# Substitutions in an antibody Fv modelled against acylphosphatase

The starting design was an antibody Fv that sat across two loops and a neighbouring helix of an acylphosphatase from Eubacteriales.

Target sequence: MSEIIRVHLNFKGYVQGVGFRYTAYHTAIMYGLTGWVKNEWNGSVTVEAQGNPAAIDMFIQKVKDGRFIEVLDMTKATIPLEDESSFQIRY

Starting design: VH: EVQLVESGGGLVQPGGSLRLSCAASGFTYDDDSMHWVRQAPGKGLEWVARITLKGGYTRYADSVKGRFTISADTSKNTAYLQMNSLRAEDTAVYYCSRIDSSSPSGMEVWGQGTLVTVSS VL: DIQMTQSPSSLSASVGDRVTITCRASQDVDIYLAWYQQKPGKAPKLLIYSADTLQSGVPSRFSGSRSGTDFTLTISSLQPEDFATYYCQQEKSSRVTFGQGTKVEIK

Computed backbone of the complex, before any changes:
């Protein structure tokens, strides 16, 4: 229950211009996650999220269920922890 | 702060074509979608079409699908509605509005509308 | 498409009356429901978003509520300037839909 991991997520599909970054921001705060979200030039969205593994899984489901969002493909990889206190939208 | 101005309305014969413009002034955001909403004389509001400004994802009401095309030029902060094969029932005031896809804020900003009349 | 059914289609009320307009969605729209006021010859004006959140600059006599797929717009004490047509609108779907409107006449 106190386990903390960090993941790199990449979401492909109808994910830009549909409120993905703001959905991710608010969802991460709801579940106590730190990290960031960014639109990529290739039309995908990248998230790095850090926190409890169950909270990360709930975050993924919540953003996939977001209004107007259609995730067609997603990748997930565990990455090294960072010393962070917030979740940020990167531009 | 954001203002929307529609233009391009007018009188056109059935079967004709018309292109509407919706120019945004002020600041617009990546996650905005632009919408066309029409209102026939004495009738209620009818949603027509939407485009996301980022990604260009479109949706259409069934009544116009295949005849109308929504597009956007983000360098000009302008959305367009190309209306082909016009019918008398397309006669309406056409409004543009926007929705912020990141927030359930409703259609906060509306233009004043442009009248399209389809008549012989 | 998500159908939005408003009732009543029209009503007459006196200044000071409490007015209630209802809107039923054909399927769940969560909180993604807005209310608009439209006066003749004018564009619609947003009153309420997120089912119950009052837009900035809108008088506090307007309020919204939700019970499942049933939504209510209430004007607690009708004023002369509230003579207008009111529309509900869902924005849950990328295919937005409006209710058919409720005309409020002041008598």
């Amino acid at each position: 229950m106190s386990e903390i991991i960090r993941v790199h997520l990449n979401f492909k599909g109808y994910v830009q211009g549909v409120g993905f970054r703001y959905t991710a921001y608010h969802t991460a705060i709801m579940y106590g996650l730190t990290g960031w979200v960014k639109n990529e030039w290739n039309g995908s969205v990248t998230v790095e999220a850090q926190g409890n593994p169950a909270a990360i899984d709930m975050f993924i489901q919540k953003v996939k269920d977001g209004r107007f969002i259609e995730v067609l493909d997603m990748t997930k990889a565990t990455i090294p922890l960072e010393d962070e206190s917030s979740f940020q939208i990167r531009y | 702060e954001v203002q929307l101005v529609e233009s391009g309305g007018g009188l056109v014969q059935p079967g004709g074509s018309l292109r509407l413009s919706c120019a945004a002034s002020g600041f617009t955001y990546d996650d905005d979608s632009m919408h066309w909403v029409r209102q026939a004389p004495g009738k209620g509001l009818e949603w027509v079409a939407r485009i996301t400004l980022k990604g260009g994802y479109t949706r259409y009401a069934d009544s116009v699908k295949g005849r109308f095309t929504i597009s956007a030029d983000t360098s000009k902060n302008t959305a367009y509605l190309q209306m082909n094969s016009l019918r008398a029932e397309d006669t309406a005031v056409y409004y543009c509005s926007r929705i912020d896809s990141s927030s359930p804020s409703g259609m906060e900003v509306w233009g004043q509308g442009t009248l399209v009349t389809v008549s012989s | 498409d998500i159908q939005m059914t408003q009732s009543p289609s029209s009503l007459s009320a006196s200044v000071g009356d409490r007015v209630t307009i209802t809107c039923r969605a054909s399927q769940d729209v969560d909180i993604y429901l807005a209310w608009y006021q439209q006066k003749p010859g004018k564009a619609p004006k947003l009153l309420i978003y997120s089912a119950d959140t009052l837009q900035s600059g809108v008088p506090s006599r307007f309020s919204g509520s939700r019970s499942g797929t049933d939504f209510t717009l209430t004007i607690s004490s009708l004023q002369p300037e509230d003579f207008a047509t009111y529309y509900c609108q869902q924005e849950k779907s990328s295919r937005v839909t409006f209710g058919q409107g409720t005309k409020v006449e002041i008598k």

Residues are numbered sequentially along each chain, not by an antibody scheme. The heavy chain covered the target loop from Tyr14 to Gly19 and reached Tyr22 on the helix. The heavy CDR3 and the light chain met at the other target loop, around Arg67 and Phe68. Salt bridges joined light Glu91 to target Arg67 and heavy Arg59 to target Glu70.

All structures and binding changes here were computed predictions, not laboratory measurements. Each trial was made on the best design so far, called the template, and compared with it.

## Trial 1

The first substitution was lysine in place of light Glu91, which lay against target Arg67 and formed a salt bridge with it. The variant was predicted to bind worse and was dropped. It could not be placed reliably on the target, probably because the charge reversal turned an attraction to the arginine into a repulsion.

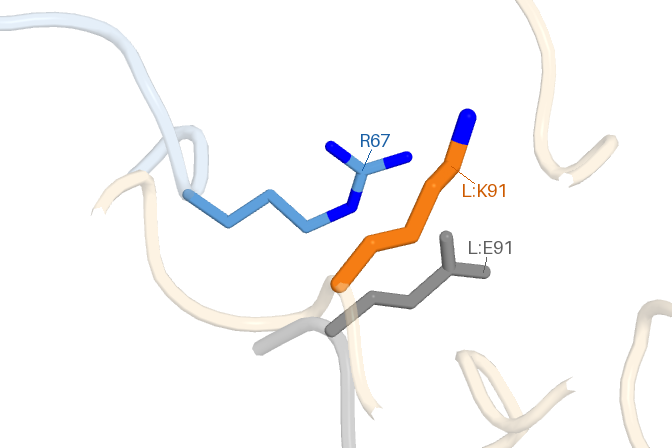
Lysine (orange) in place of light Glu91 (gray), with target Arg67 (blue). Only one of the repeated predictions is pictured each time, with dashes for its possible hydrogen bonds; the discussion ignores those that don't recur across predictions.

## Trial 2

This trial put alanine in place of heavy Thr52, which grazed target Gly17 and Val18, and isoleucine in place of heavy Ser102, which rested on target Tyr22. Predicted binding was about the same, so the template was kept.

Heavy Ala52 settled against target Gly17, and heavy Ile102 stayed on the tyrosine. Target Arg67, however, lost a backbone hydrogen bond from heavy Ser103 and its close packing with light Glu91. Small gains and losses may have cancelled.

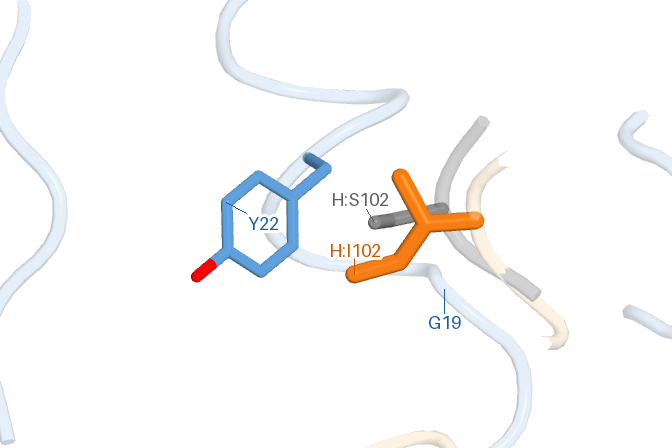
Isoleucine in place of heavy Ser102, with target Gly19 and Tyr22.

## Trial 3

The heavy chain received tryptophan in place of Tyr57, tyrosine in place of Ser101 and aspartate in place of Ser102. On the target, the old tyrosine had contacted Tyr14 and Val18, the first serine Val18 and Phe68, and the second Tyr22.

The combination underperformed in silico and was set aside. No dependable binding geometry emerged. Larger rings may have crowded target Val18, or the new charge may have been costly to bury, but the effects could not be separated.

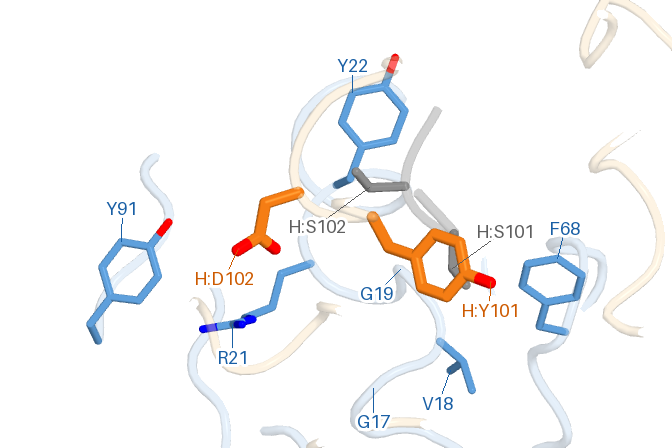
Tyrosine and aspartate in place of heavy Ser101 and Ser102, with target residues including Val18, Tyr22 and Phe68.

## Trial 4

Isoleucine went in place of heavy Lys54, which lay along target Gln16 and Gly17. Aspartates went in place of heavy Ser101, next to target Val18 and Phe68, and heavy Ser102, next to target Tyr22.

Together they were predicted to weaken binding, and none was retained. The modelled complex was too uncertain to supply contacts. One plausible cause was that two carboxylates would have to shed water against a largely nonpolar surface.

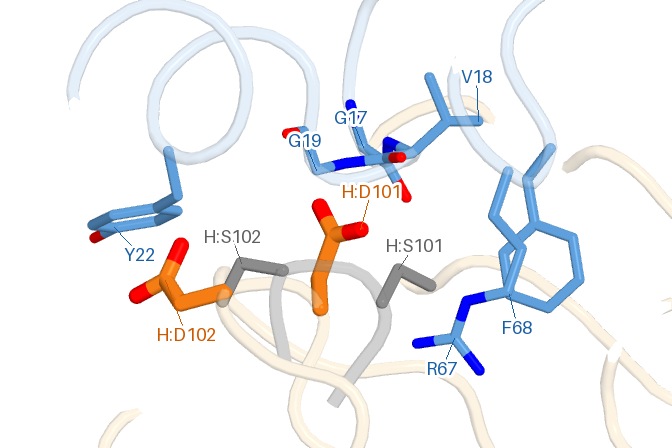
Aspartates in place of heavy Ser101 and Ser102, overlaid on the template's pose, with target residues including Val18, Tyr22 and Phe68.

## Trial 5

This variant carried valine in place of heavy Ser101, methionine in place of light Ser93 and threonine in place of light Ser94. All three serines bordered target Phe68, light Ser93 only marginally, and heavy Ser101 also met target Val18.

It was predicted to bind worse, leaving the template unchanged. Its position on the target was unresolved, so crowding of the phenylalanine by the larger side chains remained only a possibility.

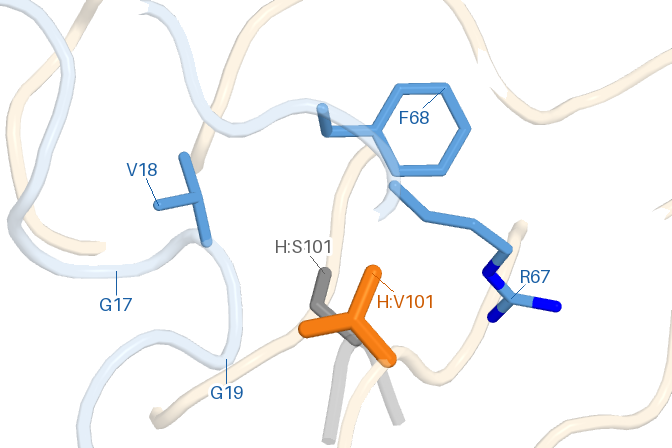
Valine in place of heavy Ser101, with target residues including Val18, Arg67 and Phe68.

## Trial 6

Tryptophan was tried in place of light Ser93, at the fringe of target Phe68. The variant performed about level with the template in silico and was not adopted. Despite its size, the tryptophan only brushed the phenylalanine, and light Ser94 lost its packing there. The position seemed to tolerate bulk without making use of it.

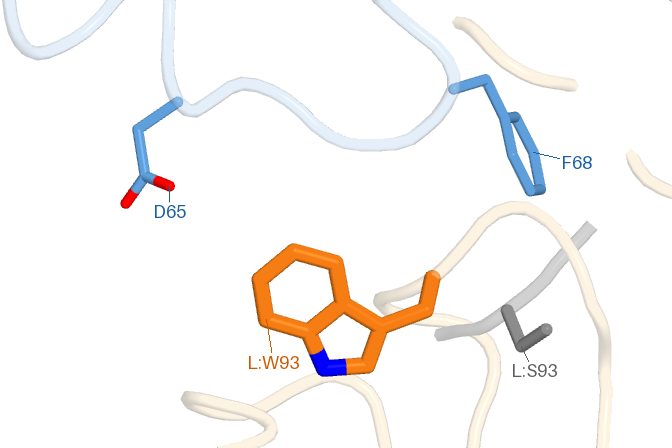
Tryptophan in place of light Ser93, with target Asp65 and Phe68.

## Trial 7

Proline went in place of heavy Asp31, which contacted target Gly17, Gly19 and Tyr22 and hydrogen-bonded to the backbone of target Val18 and Gly19. The substitution was predicted to weaken binding and was discarded.

There was no trustworthy complex to inspect. Aspartate is well suited to accepting hydrogen bonds from a loop's backbone NH groups, and the inability of proline's side chain to do so was a likely cause.

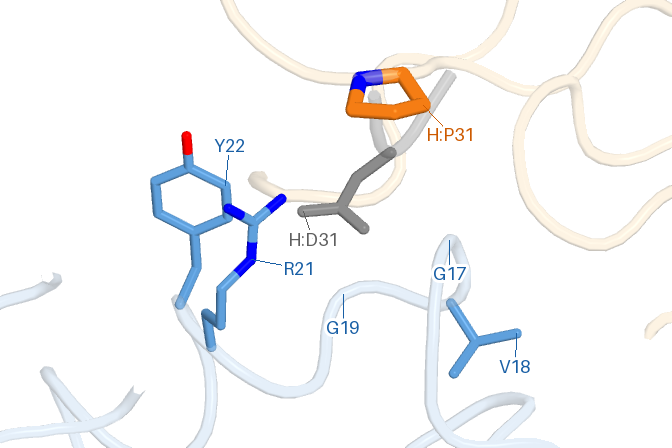
Proline in place of heavy Asp31, overlaid on the template's pose, with target Gly17 to Gly19, Arg21 and Tyr22.

## Trial 8

Glutamate went in place of heavy Asp30, which made only glancing contact with target Gly17 and Arg21. This design was predicted to bind better and became the template. Heavy Glu30 formed a salt bridge with target Arg21. Since the charge was unchanged, the extra methylene group probably supplied the reach that aspartate lacked.

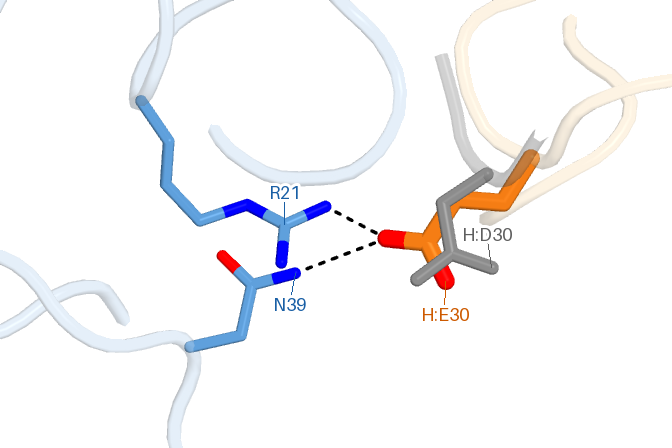
Glutamate in place of heavy Asp30, with target Arg21 and Asn39.

## Trial 9

The substitutions were tryptophan in place of heavy Asp31 and methionines in place of heavy Ser102 and light Ser94. In the template, the aspartate sat against target Gly17 and Gly19, the heavy serine met target Tyr22, and the light serine skimmed target Phe68.

The variant underperformed in silico by a wide margin and was rejected. It had no reliable placement on the target. As in trial 7, losing the aspartate was a reasonable suspect, though the methionines may have contributed.

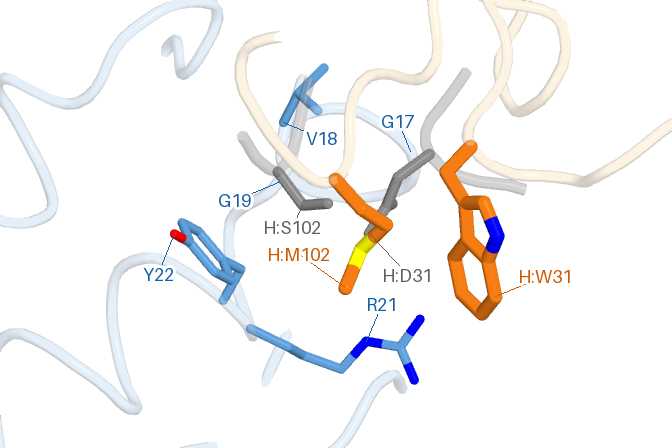
Tryptophan and methionine in place of heavy Asp31 and Ser102, with target Gly17 to Gly19, Arg21 and Tyr22.

## Trial 10

Proline in place of heavy Ser103 was paired with aspartate in place of light Glu91. Both old residues engaged target Arg67, the serine by a backbone hydrogen bond and the glutamate by packing and a salt bridge. The pair was predicted to strengthen binding, and both were carried forward.

Heavy Pro103 and its neighbour Pro104 now lay against target Tyr22, while heavy Ser105 took over the backbone bond to target Arg67. Light Asp91 kept the salt bridge and added contact with target Phe68, which heavy Ser101 lost. Proline stiffens a loop and fits well against aromatic rings, so it may have reshaped the heavy CDR3 favourably, but this trial isolated neither substitution.

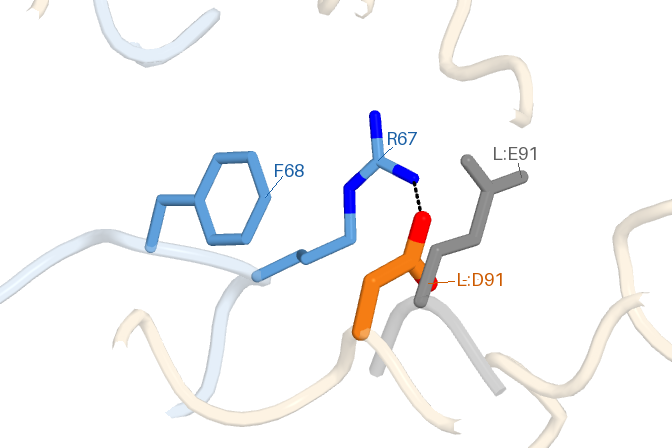
Aspartate in place of light Glu91, with target Arg67 and Phe68.

## Trial 11

This trial put phenylalanine in place of heavy Tyr57, threonine in place of light Tyr32 and asparagine in place of light Ser93. The tyrosines had rested on target Tyr14 and Arg67, respectively, and the serine had just reached target Phe68. The variant was predicted to bind far worse, and the template stood.

Heavy Phe57 still met target Tyr14, but light Thr32 scarcely reached target Arg67, and light Asn93 only grazed target Arg67 and Glu70. Heavy Asp100 lost its backbone bond to the arginine, and light Lys92 lost its hydrogen bond and salt bridge to target Asp65. Removing the light chain's aromatic ring, a good partner for arginine's flat cation, may have loosened this region, although it was not tested alone.

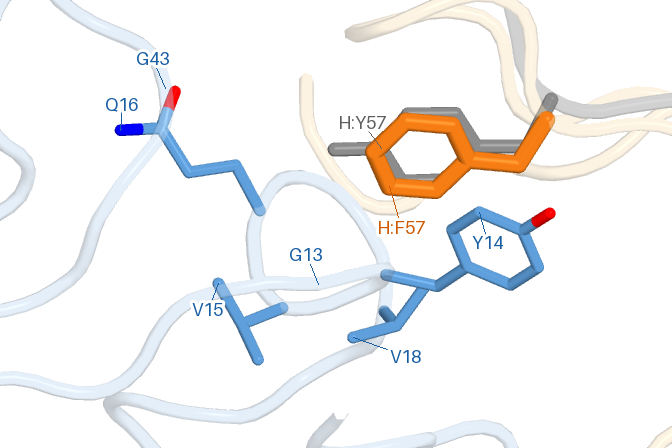
Phenylalanine in place of heavy Tyr57, with target residues including Tyr14 and Val18.

## Trial 12

The heavy chain took leucine in place of Lys54, asparagine in place of Asp100 and threonine in place of Ser105. The lysine had run along target Gln16 and Gly17, and the other two had made backbone hydrogen bonds to target Arg67. The result outperformed the template in silico and replaced it.

Each new residue kept its predecessor's contacts, and heavy Glu30 lost a hydrogen bond to target Asn39. The contacts therefore did not explain the gain or show which substitution mattered.

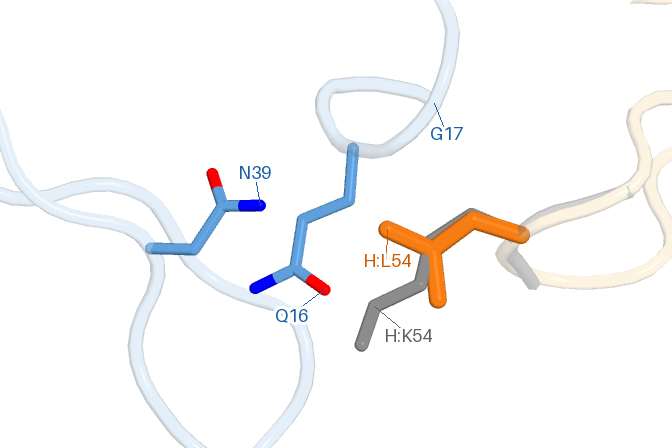
Leucine in place of heavy Lys54, with target Gln16, Gly17 and Asn39.

## Trial 13

Serine was put back in place of heavy Pro103, which leaned on target Tyr22. The reversion was predicted to weaken binding greatly, so the proline stayed.

The serine found no consistent partner. Heavy Asn100 and Thr105 lost their backbone bonds to target Arg67, and heavy Asp31 lost a salt bridge to target Arg21. Renewed contact of heavy Ser101 and light Ser94 with target Phe68 did not compensate. Such widespread losses from one substitution suggested that the proline held the loop in shape as well as touching the tyrosine.

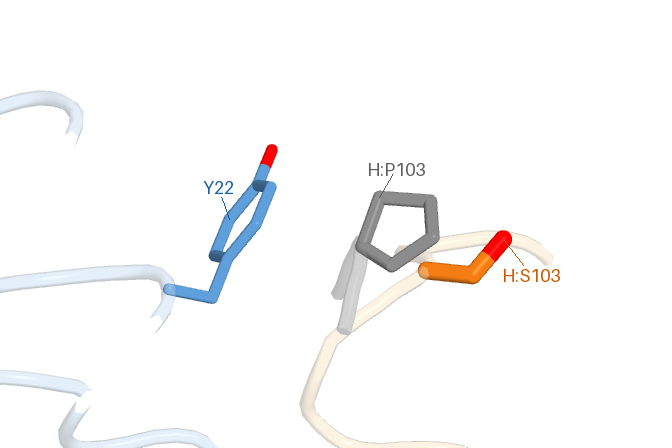
Serine in place of heavy Pro103, with target Tyr22.

## Trial 14

Serine went in place of heavy Tyr57, which spanned target Tyr14 and Val18, and leucine in place of heavy Ser101, which also touched that valine. In silico the pair underperformed severely, and neither was kept.

Heavy Ser57 retained only a faint contact with target Tyr14. Heavy Leu101 reached target Val18 and Phe68, but heavy Ile99 lost its own contact with the phenylalanine. The leucine may simply have displaced a neighbour, while the missing ring left a gap.

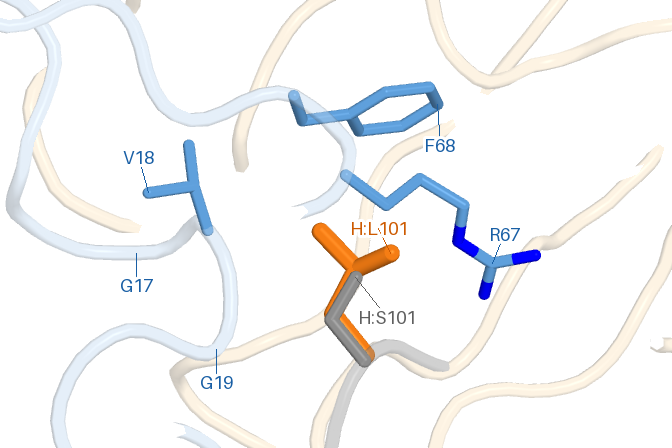
Leucine in place of heavy Ser101, with target residues including Val18, Arg67 and Phe68.

## Trial 15

Histidines went in place of heavy Thr52 and Tyr57, and tryptophan in place of heavy Ser102. The threonine had skirted target Gly17 and Val18, the tyrosine had covered target Tyr14 and Val18, and the serine had met target Tyr22. This design was predicted to bind much worse and was dropped.

Heavy His52 hydrogen-bonded to the backbone of target Gly17 and contacted target Val18 and Phe68, while heavy His57 kept only target Tyr14. Heavy Trp102 lay against target Tyr22 and His26, hydrogen-bonding to the latter, and heavy Asp31 gained contacts too. However, heavy Pro103 and Pro104 both left target Tyr22, and heavy Arg59 left target Tyr14. The new contacts apparently came at the expense of more valuable ones.

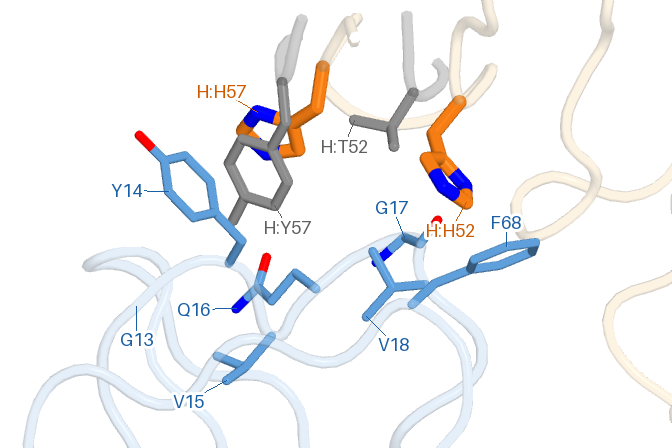
Histidines in place of heavy Thr52 and Tyr57, with target residues including Tyr14, Gly17, Val18 and Phe68.

## Trial 16

Leucine went in place of light Val96, which had no consistent contact with the target. The variant outperformed the template in silico and was adopted. Light Leu96 reached target Phe68, and heavy Asp31 gained contact with target Gly19. Light Asp91 lost its packing against target Arg67 and Phe68 but kept its salt bridge. The longer hydrophobic side chain probably filled space beside the phenylalanine that valine had left open.

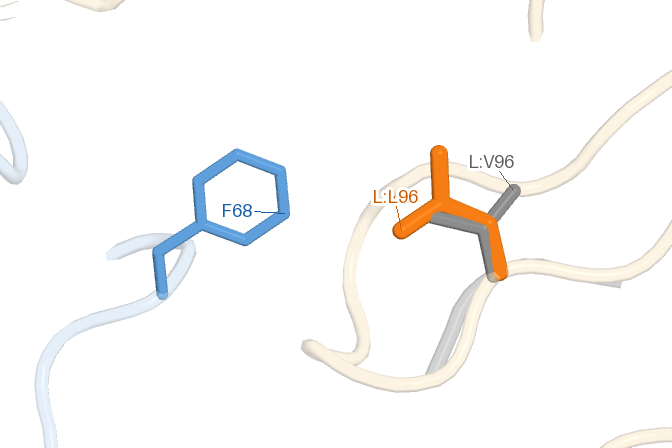
Leucine in place of light Val96, with target Phe68.

## The final design

The design from trial 16 was the best overall and was predicted to bind far better than the start, with a confidently modelled interface. It carried Glu30, Leu54, Asn100, Pro103 and Thr105 as new residues in the heavy chain, and Asp91 and Leu96 in the light chain.

Final sequence: VH: EVQLVESGGGLVQPGGSLRLSCAASGFTYEDDSMHWVRQAPGKGLEWVARITLLGGYTRYADSVKGRFTISADTSKNTAYLQMNSLRAEDTAVYYCSRINSSPPTGMEVWGQGTLVTVSS VL: DIQMTQSPSSLSASVGDRVTITCRASQDVDIYLAWYQQKPGKAPKLLIYSADTLQSGVPSRFSGSRSGTDFTLTISSLQPEDFATYYCQQDKSSRLTFGQGTKVEIK

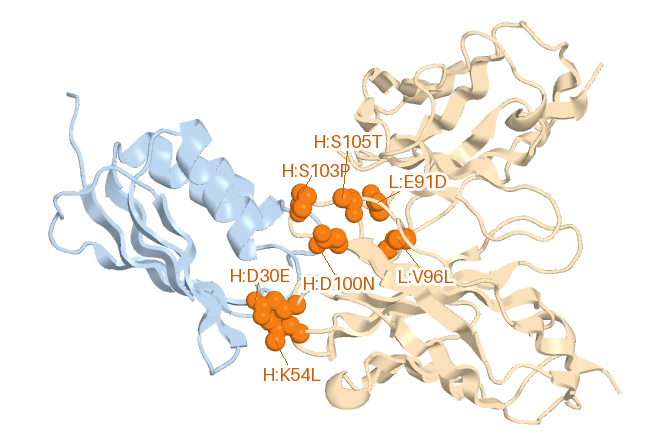
The final complex, with the target in pale blue, the binder in pale orange and side chains that differ from the start as orange spheres.

## What the predictions favoured

The predictions favoured acidic partners for both target arginines at the site. Target Arg21 paired with heavy Asp31 and with heavy position 30, where glutamate was preferred to aspartate. Target Arg67 was held by an acid at light 91, the ring of light Tyr32 and backbone bonds from heavy 100 and 105. Heavy Arg59 supplied the opposite charge for target Glu70.

The target's aromatic residues were best matched by rings and well-fitted nonpolar side chains: proline at heavy 103 for Tyr22, leucine at light 96 for Phe68, and tyrosine at heavy 57 for Tyr14. Single substitutions supported the first two, whereas heavy Tyr57 was only ever changed alongside other residues.

The predictions argued against a positive charge at light 91, proline at heavy 31 and a return to serine at heavy 103. With less certainty, because the substitutions came in groups, they also argued against tryptophan at heavy 31, replacing light Tyr32 or heavy Tyr57, and putting anything larger than serine at heavy 101.